Target: LpdD-like chaperone-like domain-containing protein from Desulfovibrio.

Target sequence: MRFCLRRGRLKLELRVRHLGRDLQIILSGGAAHLGAVALAAPDKASETALFVLPGHREDQLARRMARRMADALKCVVCVSAGIHYDDISREEIAAVEDMADALTERCLADLAAKQKDATC

Starting minibinder sequence: SSSLSPEELLERAFEAGREGRKEEAYELLREALRRPDADRIIYLMIAQLAAAIDIESEDYERYFRETERRLS

Predicted starting complex, target first:
Amino acid sequence: MRFCLRRGRLKLELRVRHLGRDLQIILSGGAAHLGAVALAAPDKASETALFVLPGHREDQLARRMARRMADALKCVVCVSAGIHYDDISREEIAAVEDMADALTERCLADLAAKQKDATC
Amino acid sequence: SSSLSPEELLERAFEAGREGRKEEAYELLREALRRPDADRIIYLMIAQLAAAIDIESEDYERYFRETERRLS
């Protein structure tokens, strides 16, 4: 599955693939690179296996997305995030965060529909 | 060395991938995949890192399929 969102020069893509009961997620934007990797398991409030540079926004995006989706879908979710834009402004950084959250919610809505939720 | 834990192999693969050394990164992932002490979480991370290093690589698809077999 793929979800895409654009805001001006910013373009984010969310690629989602099932690995058994669990999810592989790749968030990318701009020049591709390996930024951060986070893993979240359901019902574990803070446990994440991470390969990140401290203090980068990509690690916070990967962590937040993995946590949100694992709790909602009740499975293990692994997220990699790599987003790079030259001379990114403070306003554009905030837009990237909002776009990532919007892509998360679009993905959750699509997956919930496919899980055949109760009709009533 | 051959005494590295699967977690240490993944950390080195991540570092190599961030520095653009894709072949080295994939070799380290392959070594982690061979480790008898690799568990379910390690397999998920191998598949994730392979994708994150190069989503368009045929190596990614190979590691994904191998990981899928190990999880079944």

All structures and binding outcomes here are computer predictions, not measurements.

## Trial 1

The mutations are F14->W + L49->K + A52->R + F64->D. Binder F14 rests on target L34, A36, V37, F51 and V52, and F64 on target R17, L19 and Q24. L49 grazes target V37, and A52 grazes target L34 and S80.

Carrying these, the binder is predicted to interact far more weakly than the starting design, which remains the parent sequence. No reliable pose emerges. Placing charges against largely nonpolar surfaces is a plausible cause.

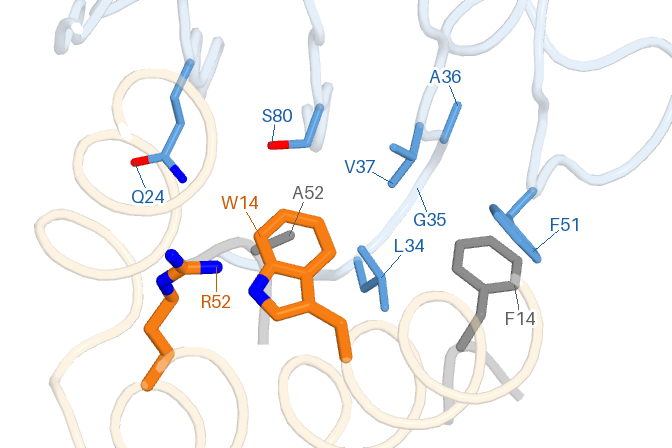
F14->W and A52->R laid onto the parent's pose near target L34, V37, F51 and S80, with old side chains gray, new ones orange and target residues blue. These views use one predicted model apiece and draw its polar contacts as dashes; only those that persist from model to model count as bonds in the text.

## Trial 2

The mutations are R18->K + I53->Y + E56->K + F64->M. R18 hydrogen-bonds to the backbone of target L34, which I53 brushes. E56 forms a salt bridge with target R15, and F64 covers target R17, L19 and Q24.

So altered, the binder is expected to bind far less readily. Y53 leans on target L34, but the hydrogen bond and salt bridge vanish, M64 misses target Q24, and binder I55 leaves target R15 and I26. These losses probably add up.

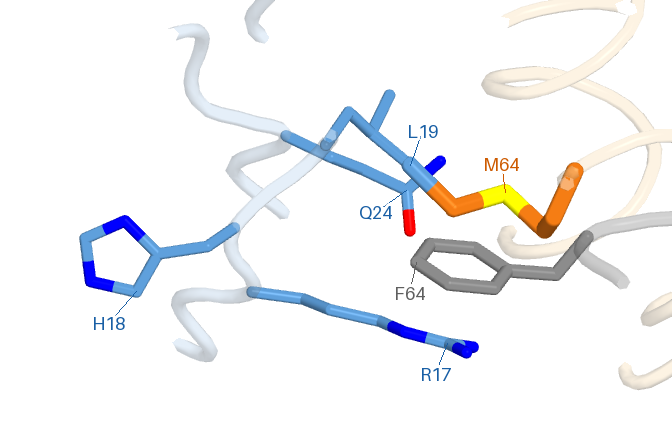
F64->M beside target R17, L19 and Q24.

## Trial 3

In Y43->L + A52->G, the old tyrosine has no lasting target contact, and the alanine grazes target L34 and S80.

Once both are made, the binder should grip more tightly than the parent sequence, and both carry forward. L43 also lacks a steady partner, G52 skims only target L34, and binder Q48 loses its packing against target S80. The contacts do not explain the gain.

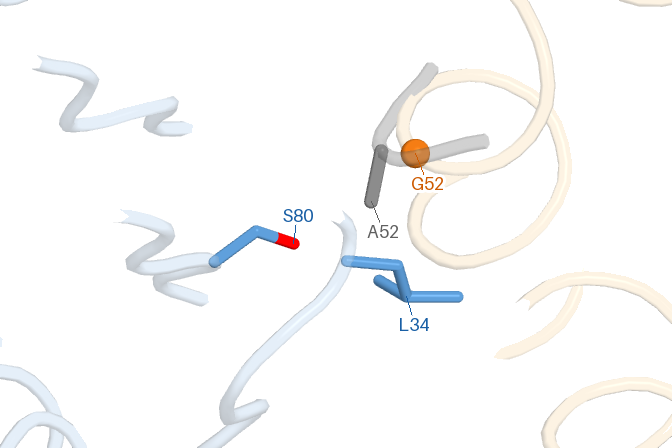
A52->G beside target L34 and S80.

## Trial 4

The mutations are M45->L + E56->D + T67->V. M45, in helix 3, sits against target V37, L39 and F51. Loop residue E56 pairs with target R15, and T67, in helix 4, just reaches target L19.

Computed against the parent sequence, binding improves, and all three are kept. V67 now packs against target L19, L45 retains target L39 and F51, and D56 only brushes target R15. Trading threonine's hydroxyl for a methyl beside a leucine may help, though that change is not isolated.

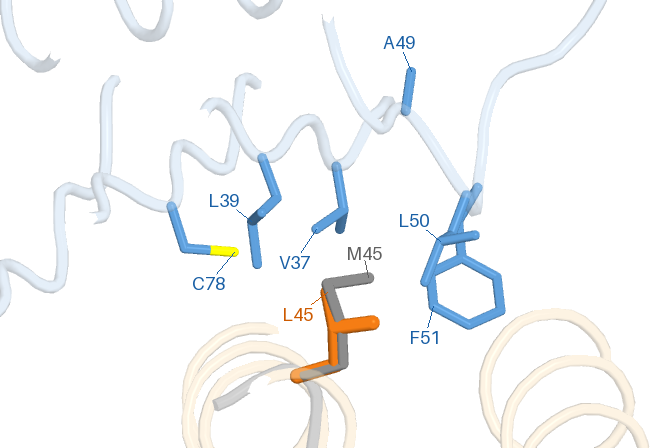
M45->L among target V37, L39 and F51.

## Trial 5

The mutations are E11->K + R40->K + A51->G + G52->A. E11 touches target F51, and R40 pairs with target D22 while lying near the positive target R21. Binder A51 meets target I26, and G52 skims target L34.

In silico, the set should raise affinity, and it becomes the parent sequence. K40 keeps the salt bridge without crowding target R21, so reduced repulsion may contribute. Binder Q48 gains target V79, K11 has no steady contact, and G51 and the restored A52 touch only lightly.

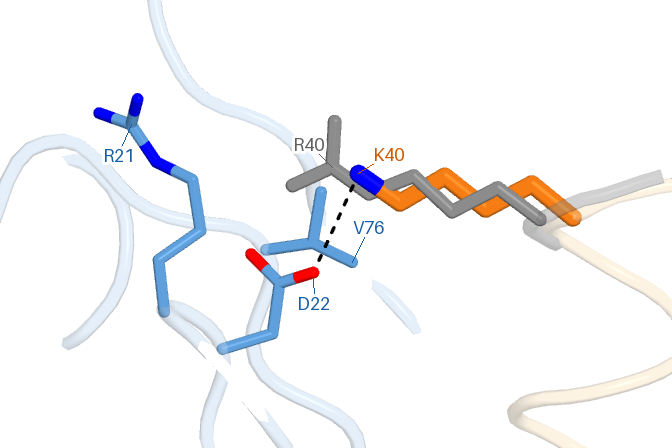
R40->K beside target R21, D22 and V76.

## Trial 6

K40->M + A47->D + Q48->R changes helix 3. K40 pairs with target D22, and the A47 backbone hydrogen-bonds to target Q24. Q48 lies on target C78, V79 and S80, hydrogen-bonding to that serine and the target I25 backbone.

With these mutations, the predicted interaction is far weaker than the parent's, and no dependable pose is found. Charged side chains probably fit poorly where the helix lies so close to the target's strands.

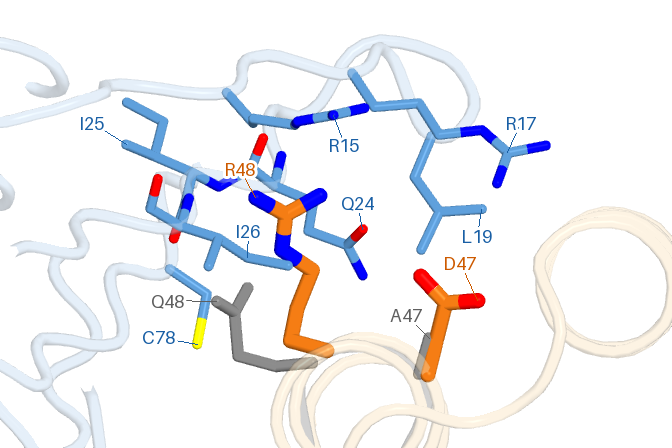
Q48->R and A47->D laid onto the parent's pose near target Q24, I25 and C78.

## Trial 7

The mutations are R18->E + L45->R + L49->I + F64->I. R18 touches target L34, L45 meets target L39 and F51, L49 grazes target L34 and V37, and F64 covers target R17, L19 and Q24.

This binder is modelled as binding much less readily, and its placement is too uncertain to assign contacts. Arginine on a hydrophobic patch and the loss of the F64 ring are both plausible causes.

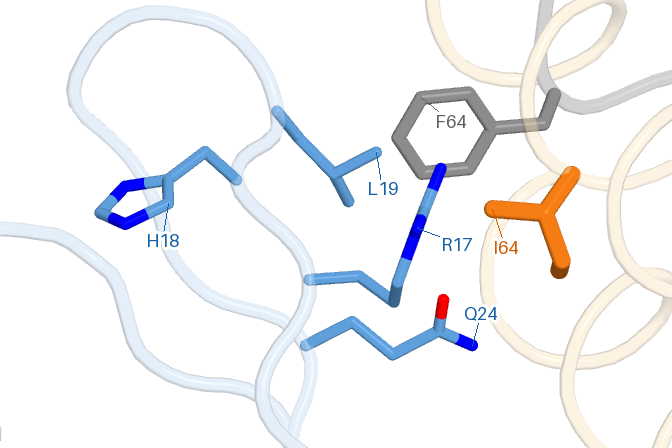
F64->I near target R17, L19 and Q24.

## Trial 8

The mutations are F14->Y + L45->K + E61->Q + E68->R. F14 lies on target L34, G35 and V37, and L45 on target L39 and F51. E61 pairs with target R17, and E68 touches target L19.

Once these are in, the predicted grip is far looser. Y14 adds hydrogen bonds to the target backbone at G35 and F51, but K45 hardly reaches target L39, Q61 loses the salt bridge, and R68 brings positive charge near target R17. Poorer packing and electrostatics likely outweigh the new bonds.

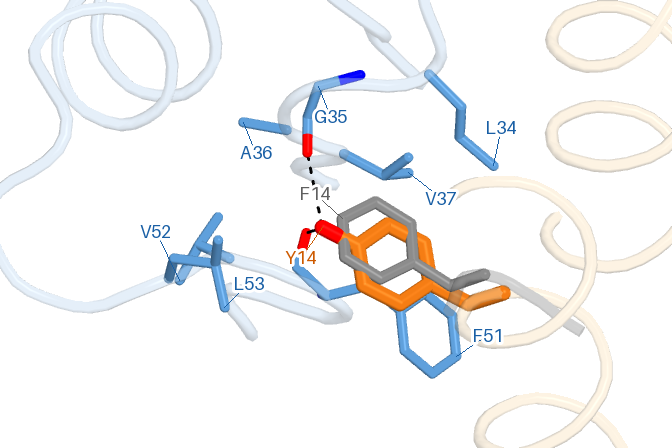
F14->Y beside target L34, G35, V37 and F51.

## Trial 9

The mutations are G51->A + I55->E + E61->R + E68->S. G51 skims target I26, I55 rests on target R15, E61 pairs with target R17, and E68 touches target L19.

The computed outcome is about level with the parent sequence, which stays. A51 packs against target I26 and E55 forms salt bridges with target R15 and R17, while R61 and S68 make little or no contact. The new acid may compensate for the one lost at position 61.

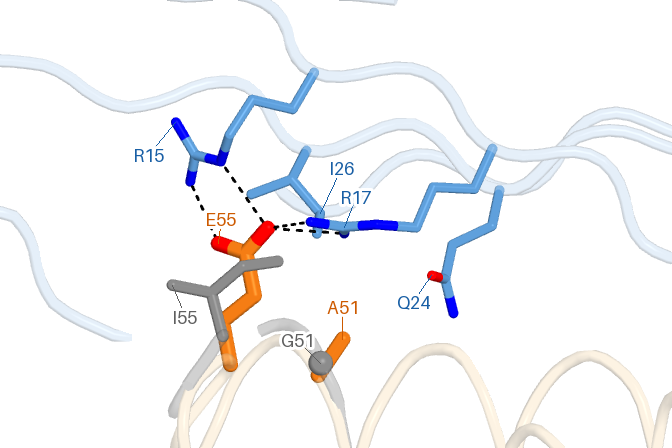
I55->E and G51->A near target R15, R17 and I26.

## Trial 10

In L45->M + Q48->L, the old leucine meets target L39 and F51, and the glutamine hydrogen-bonds to target I25 and S80.

In silico, the pair should leave affinity about unchanged, and it is not kept. M45 adds target V37 and L50, while L48 lies against target Q24, V37, C78, V79 and S80. Broader packing may offset the lost hydrogen bonds.

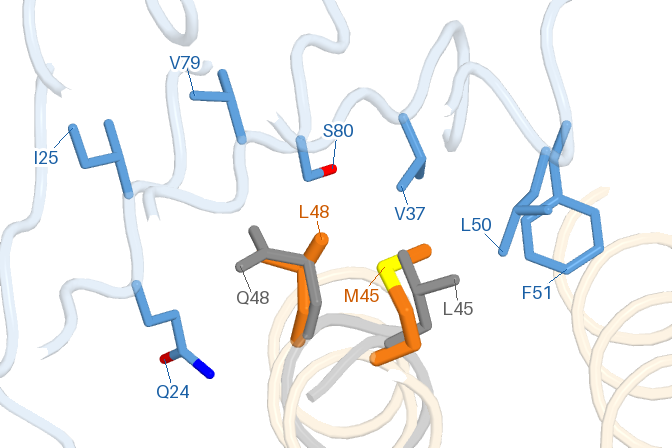
Q48->L and L45->M among target Q24, V37, F51 and S80.

## Trial 11

L44->W + F64->Y enlarges two residues that share target L19. L44 also touches target V76, and F64 target R17 and Q24.

Carrying both, the binder has a far weaker predicted interaction. W44 and Y64 hydrogen-bond to the target backbone at L19 and H18, respectively, yet K40 loses its salt bridge, and binder I41 and L45 leave target L39. The extra bulk may displace helix 3.

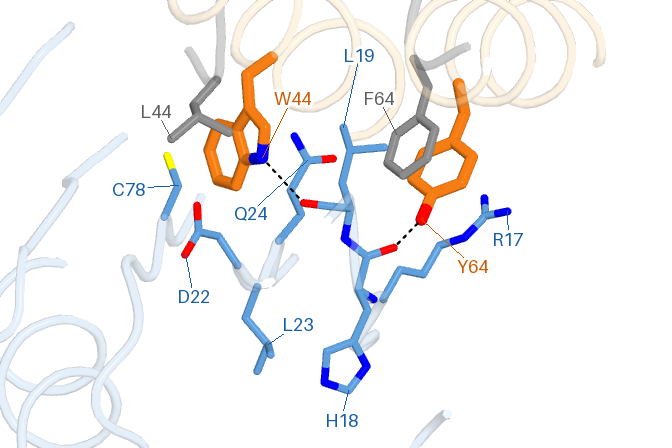
L44->W and F64->Y near target H18, L19, D22 and Q24.

## Trial 12

In L49->F + R65->K, the old leucine grazes target L34 and V37, and the arginine lies near the similarly charged target R17.

The variant is expected to bind about as before, so the parent sequence stands. F49 packs against target V37 and F51, and K65 has no lasting contact. Both changes look helpful, so the contacts leave the flat result unexplained.

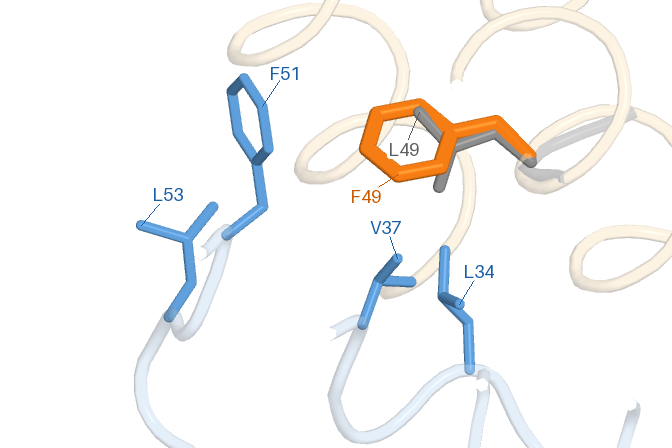
L49->F beside target L34, V37 and F51.

## Trial 13

The mutations are K40->L + I53->N + F64->A. K40 pairs with target D22, I53 brushes target L34, and F64 covers target R17, L19 and Q24.

Once these are made, the binder should grip far more loosely, and no trustworthy pose appears. Leucine cannot form the salt bridge and alanine cannot fill the ring's space, which probably removes two supports together.

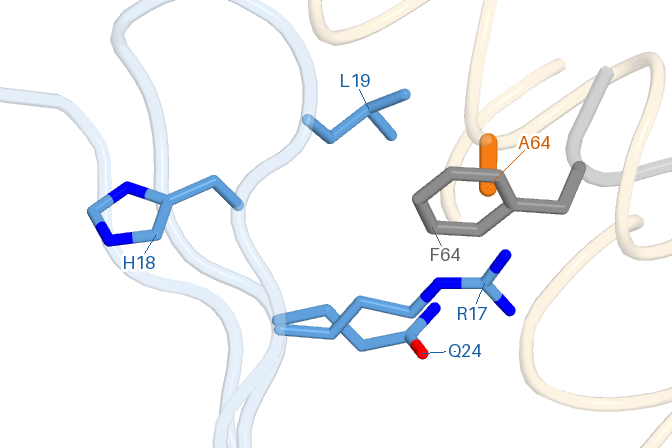
F64->A laid onto the parent's pose near target R17, L19 and Q24.

## Trial 14

E61->Q + F64->E moves an acid along helix 4. Both old residues contact target R17, and F64 also covers target L19 and Q24.

Computed against the parent sequence, the outcome is strongly negative. E64 takes over the salt bridge to target R17, but the ring's packing disappears, as do A47's hydrogen bond and Y60's packing with target Q24. A charge pair seems a poor substitute for phenylalanine here.

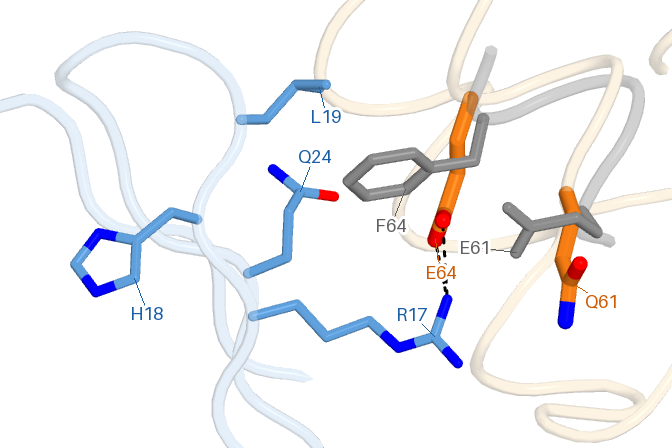
F64->E and E61->Q beside target R17, L19 and Q24.

## Trial 15

The mutations are F14->K + K40->R + Y60->F + E61->D. F14 lies on target L34, G35 and V37, and Y60 hydrogen-bonds to target R17 and Q24. K40 pairs with target D22, and E61 with target R17.

In silico, affinity should fall sharply. Both salt bridges survive, but F60 lacks the bonding hydroxyl, R40 approaches target R21, and K14 lies against nonpolar target L34, A36 and V37. Any of these could contribute.

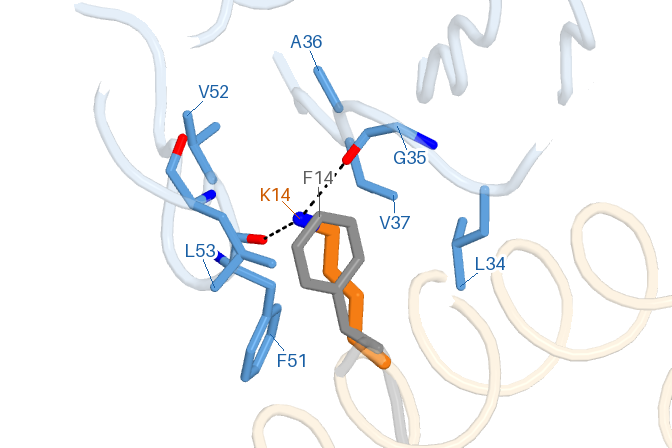
F14->K beside target L34, G35, A36 and V37.

## Trial 16

In I41->Y + L45->M, both old residues touch target L39, and L45 also meets target F51.

With this pair, the predicted interaction roughly matches that of the parent sequence, which is retained. Y41 adds target V76 and M45 adds target V37. This patch appears to accept different hydrophobic shapes without rewarding extra contact.

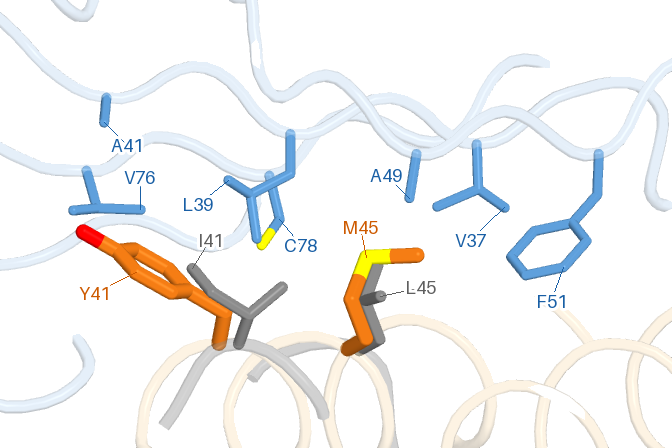
L45->M and I41->Y among target V37, L39, F51 and V76.

## Trial 17

Y60->N + F64->N replaces two helix 4 rings. Y60 hydrogen-bonds to target R17 and Q24, while F64 lies on those residues and target L19.

The binder is now predicted to bind less readily. N60 scarcely reaches target R17, but N64 still touches target L19 and hydrogen-bonds to target Q24, and binder E68 bonds to the target G20 backbone. These bonds may partly cushion the loss of the rings.

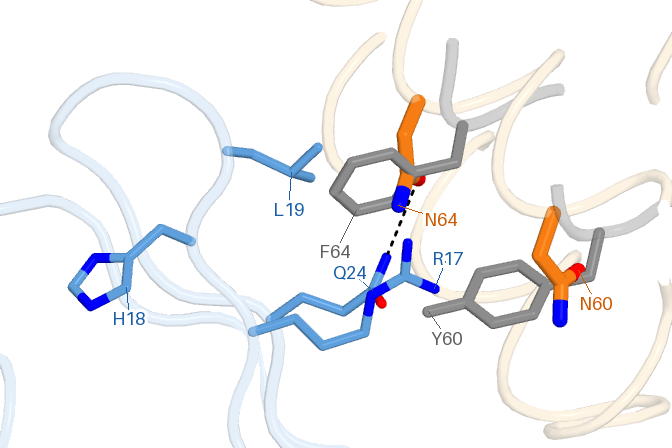
F64->N and Y60->N near target R17, L19 and Q24.

## Trial 18

The mutations are F14->G + L49->M + A52->I + E68->K. F14 covers target L34, G35 and V37, L49 and A52 make light contacts around target L34, and E68 touches target L19.

Once they are made, the modelled grip is far looser. M49 gains target F51 and I52 presses on target I26, L34 and S80, but G14 merely skims target L34. Binder Q48 and V67 also lose packing. The missing ring, crowding at position 52, or both may be responsible.

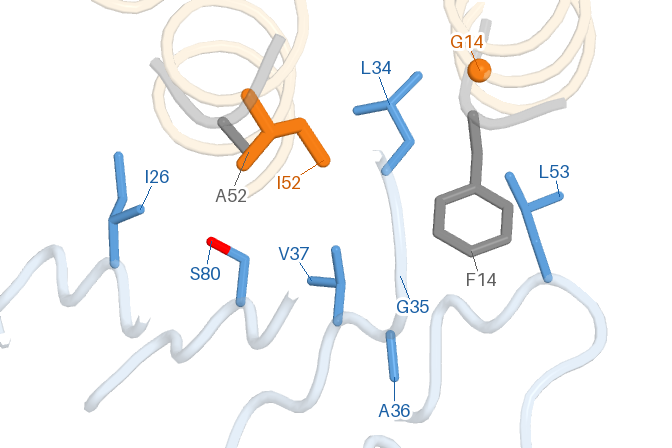
F14->G and A52->I near target I26, L34, V37 and S80.

## Trial 19

The mutations are F14->Y + L45->V + L49->R. F14 lies on target L34, G35 and V37, L45 meets target L39 and F51, and L49 grazes target L34 and V37.

Computed binding is far poorer than for the parent sequence. R49 bonds to the target G35 backbone, Y14 shifts toward target L53 and P54, and V45 loses target L39. The arginine may be pushing the ring out of its usual place.

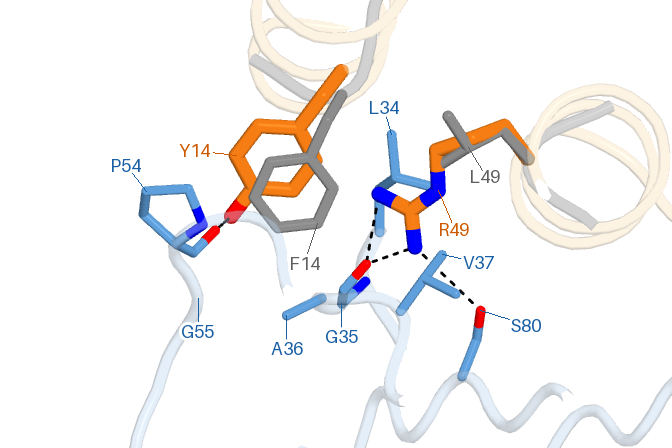
F14->Y and L49->R near target L34, G35, V37 and P54.

## The resulting design

The best design comes from trial 5 and is predicted to bind far better than the start, with a confidently modelled interface. It carries E11->K + R40->K + Y43->L + M45->L + A51->G + E56->D + T67->V, with position 52 back at alanine.

Final sequence: SSSLSPEELLKRAFEAGREGRKEEAYELLREALRRPDADKIILLLIAQLAGAIDIDSEDYERYFREVERRLS

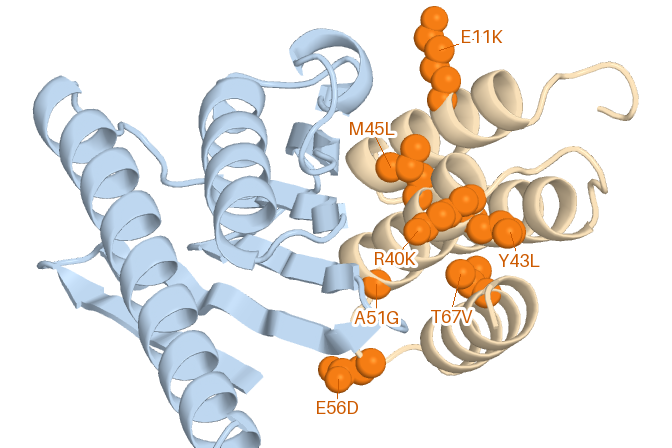
The final complex, with the target pale blue, the binder pale orange and side chains that differ from the start as orange spheres.

## What the predictions favor

Mutations always came in groups, so single-position preferences are inferences. The predictions favor phenylalanine at binder position 14, over target L34, G35 and V37, and at 64, over target R17, L19 and Q24. Every variant replacing either fares worse, even with another aromatic residue.

Along helix 3, they favor hydrophobic side chains at 41, 44 and 45, facing target L19, L39, F51 and V76. Leucine or methionine suits 45. Binder Q48 supplies hydrogen bonds, though leucine is tolerated there alongside M45, and small residues suit binder positions 51 and 52.

Around this core, they favor lysine at 40 for target D22, tyrosine at 60 for target R17 and Q24, valine at 67 for target L19, and an acid at 61 or 55 for target R17. They disfavor charges at binder positions 14, 45, 47 to 49 and 64, and added bulk at 44 and 64 together. New hydrogen bonds do not appear to repay the loss of core packing.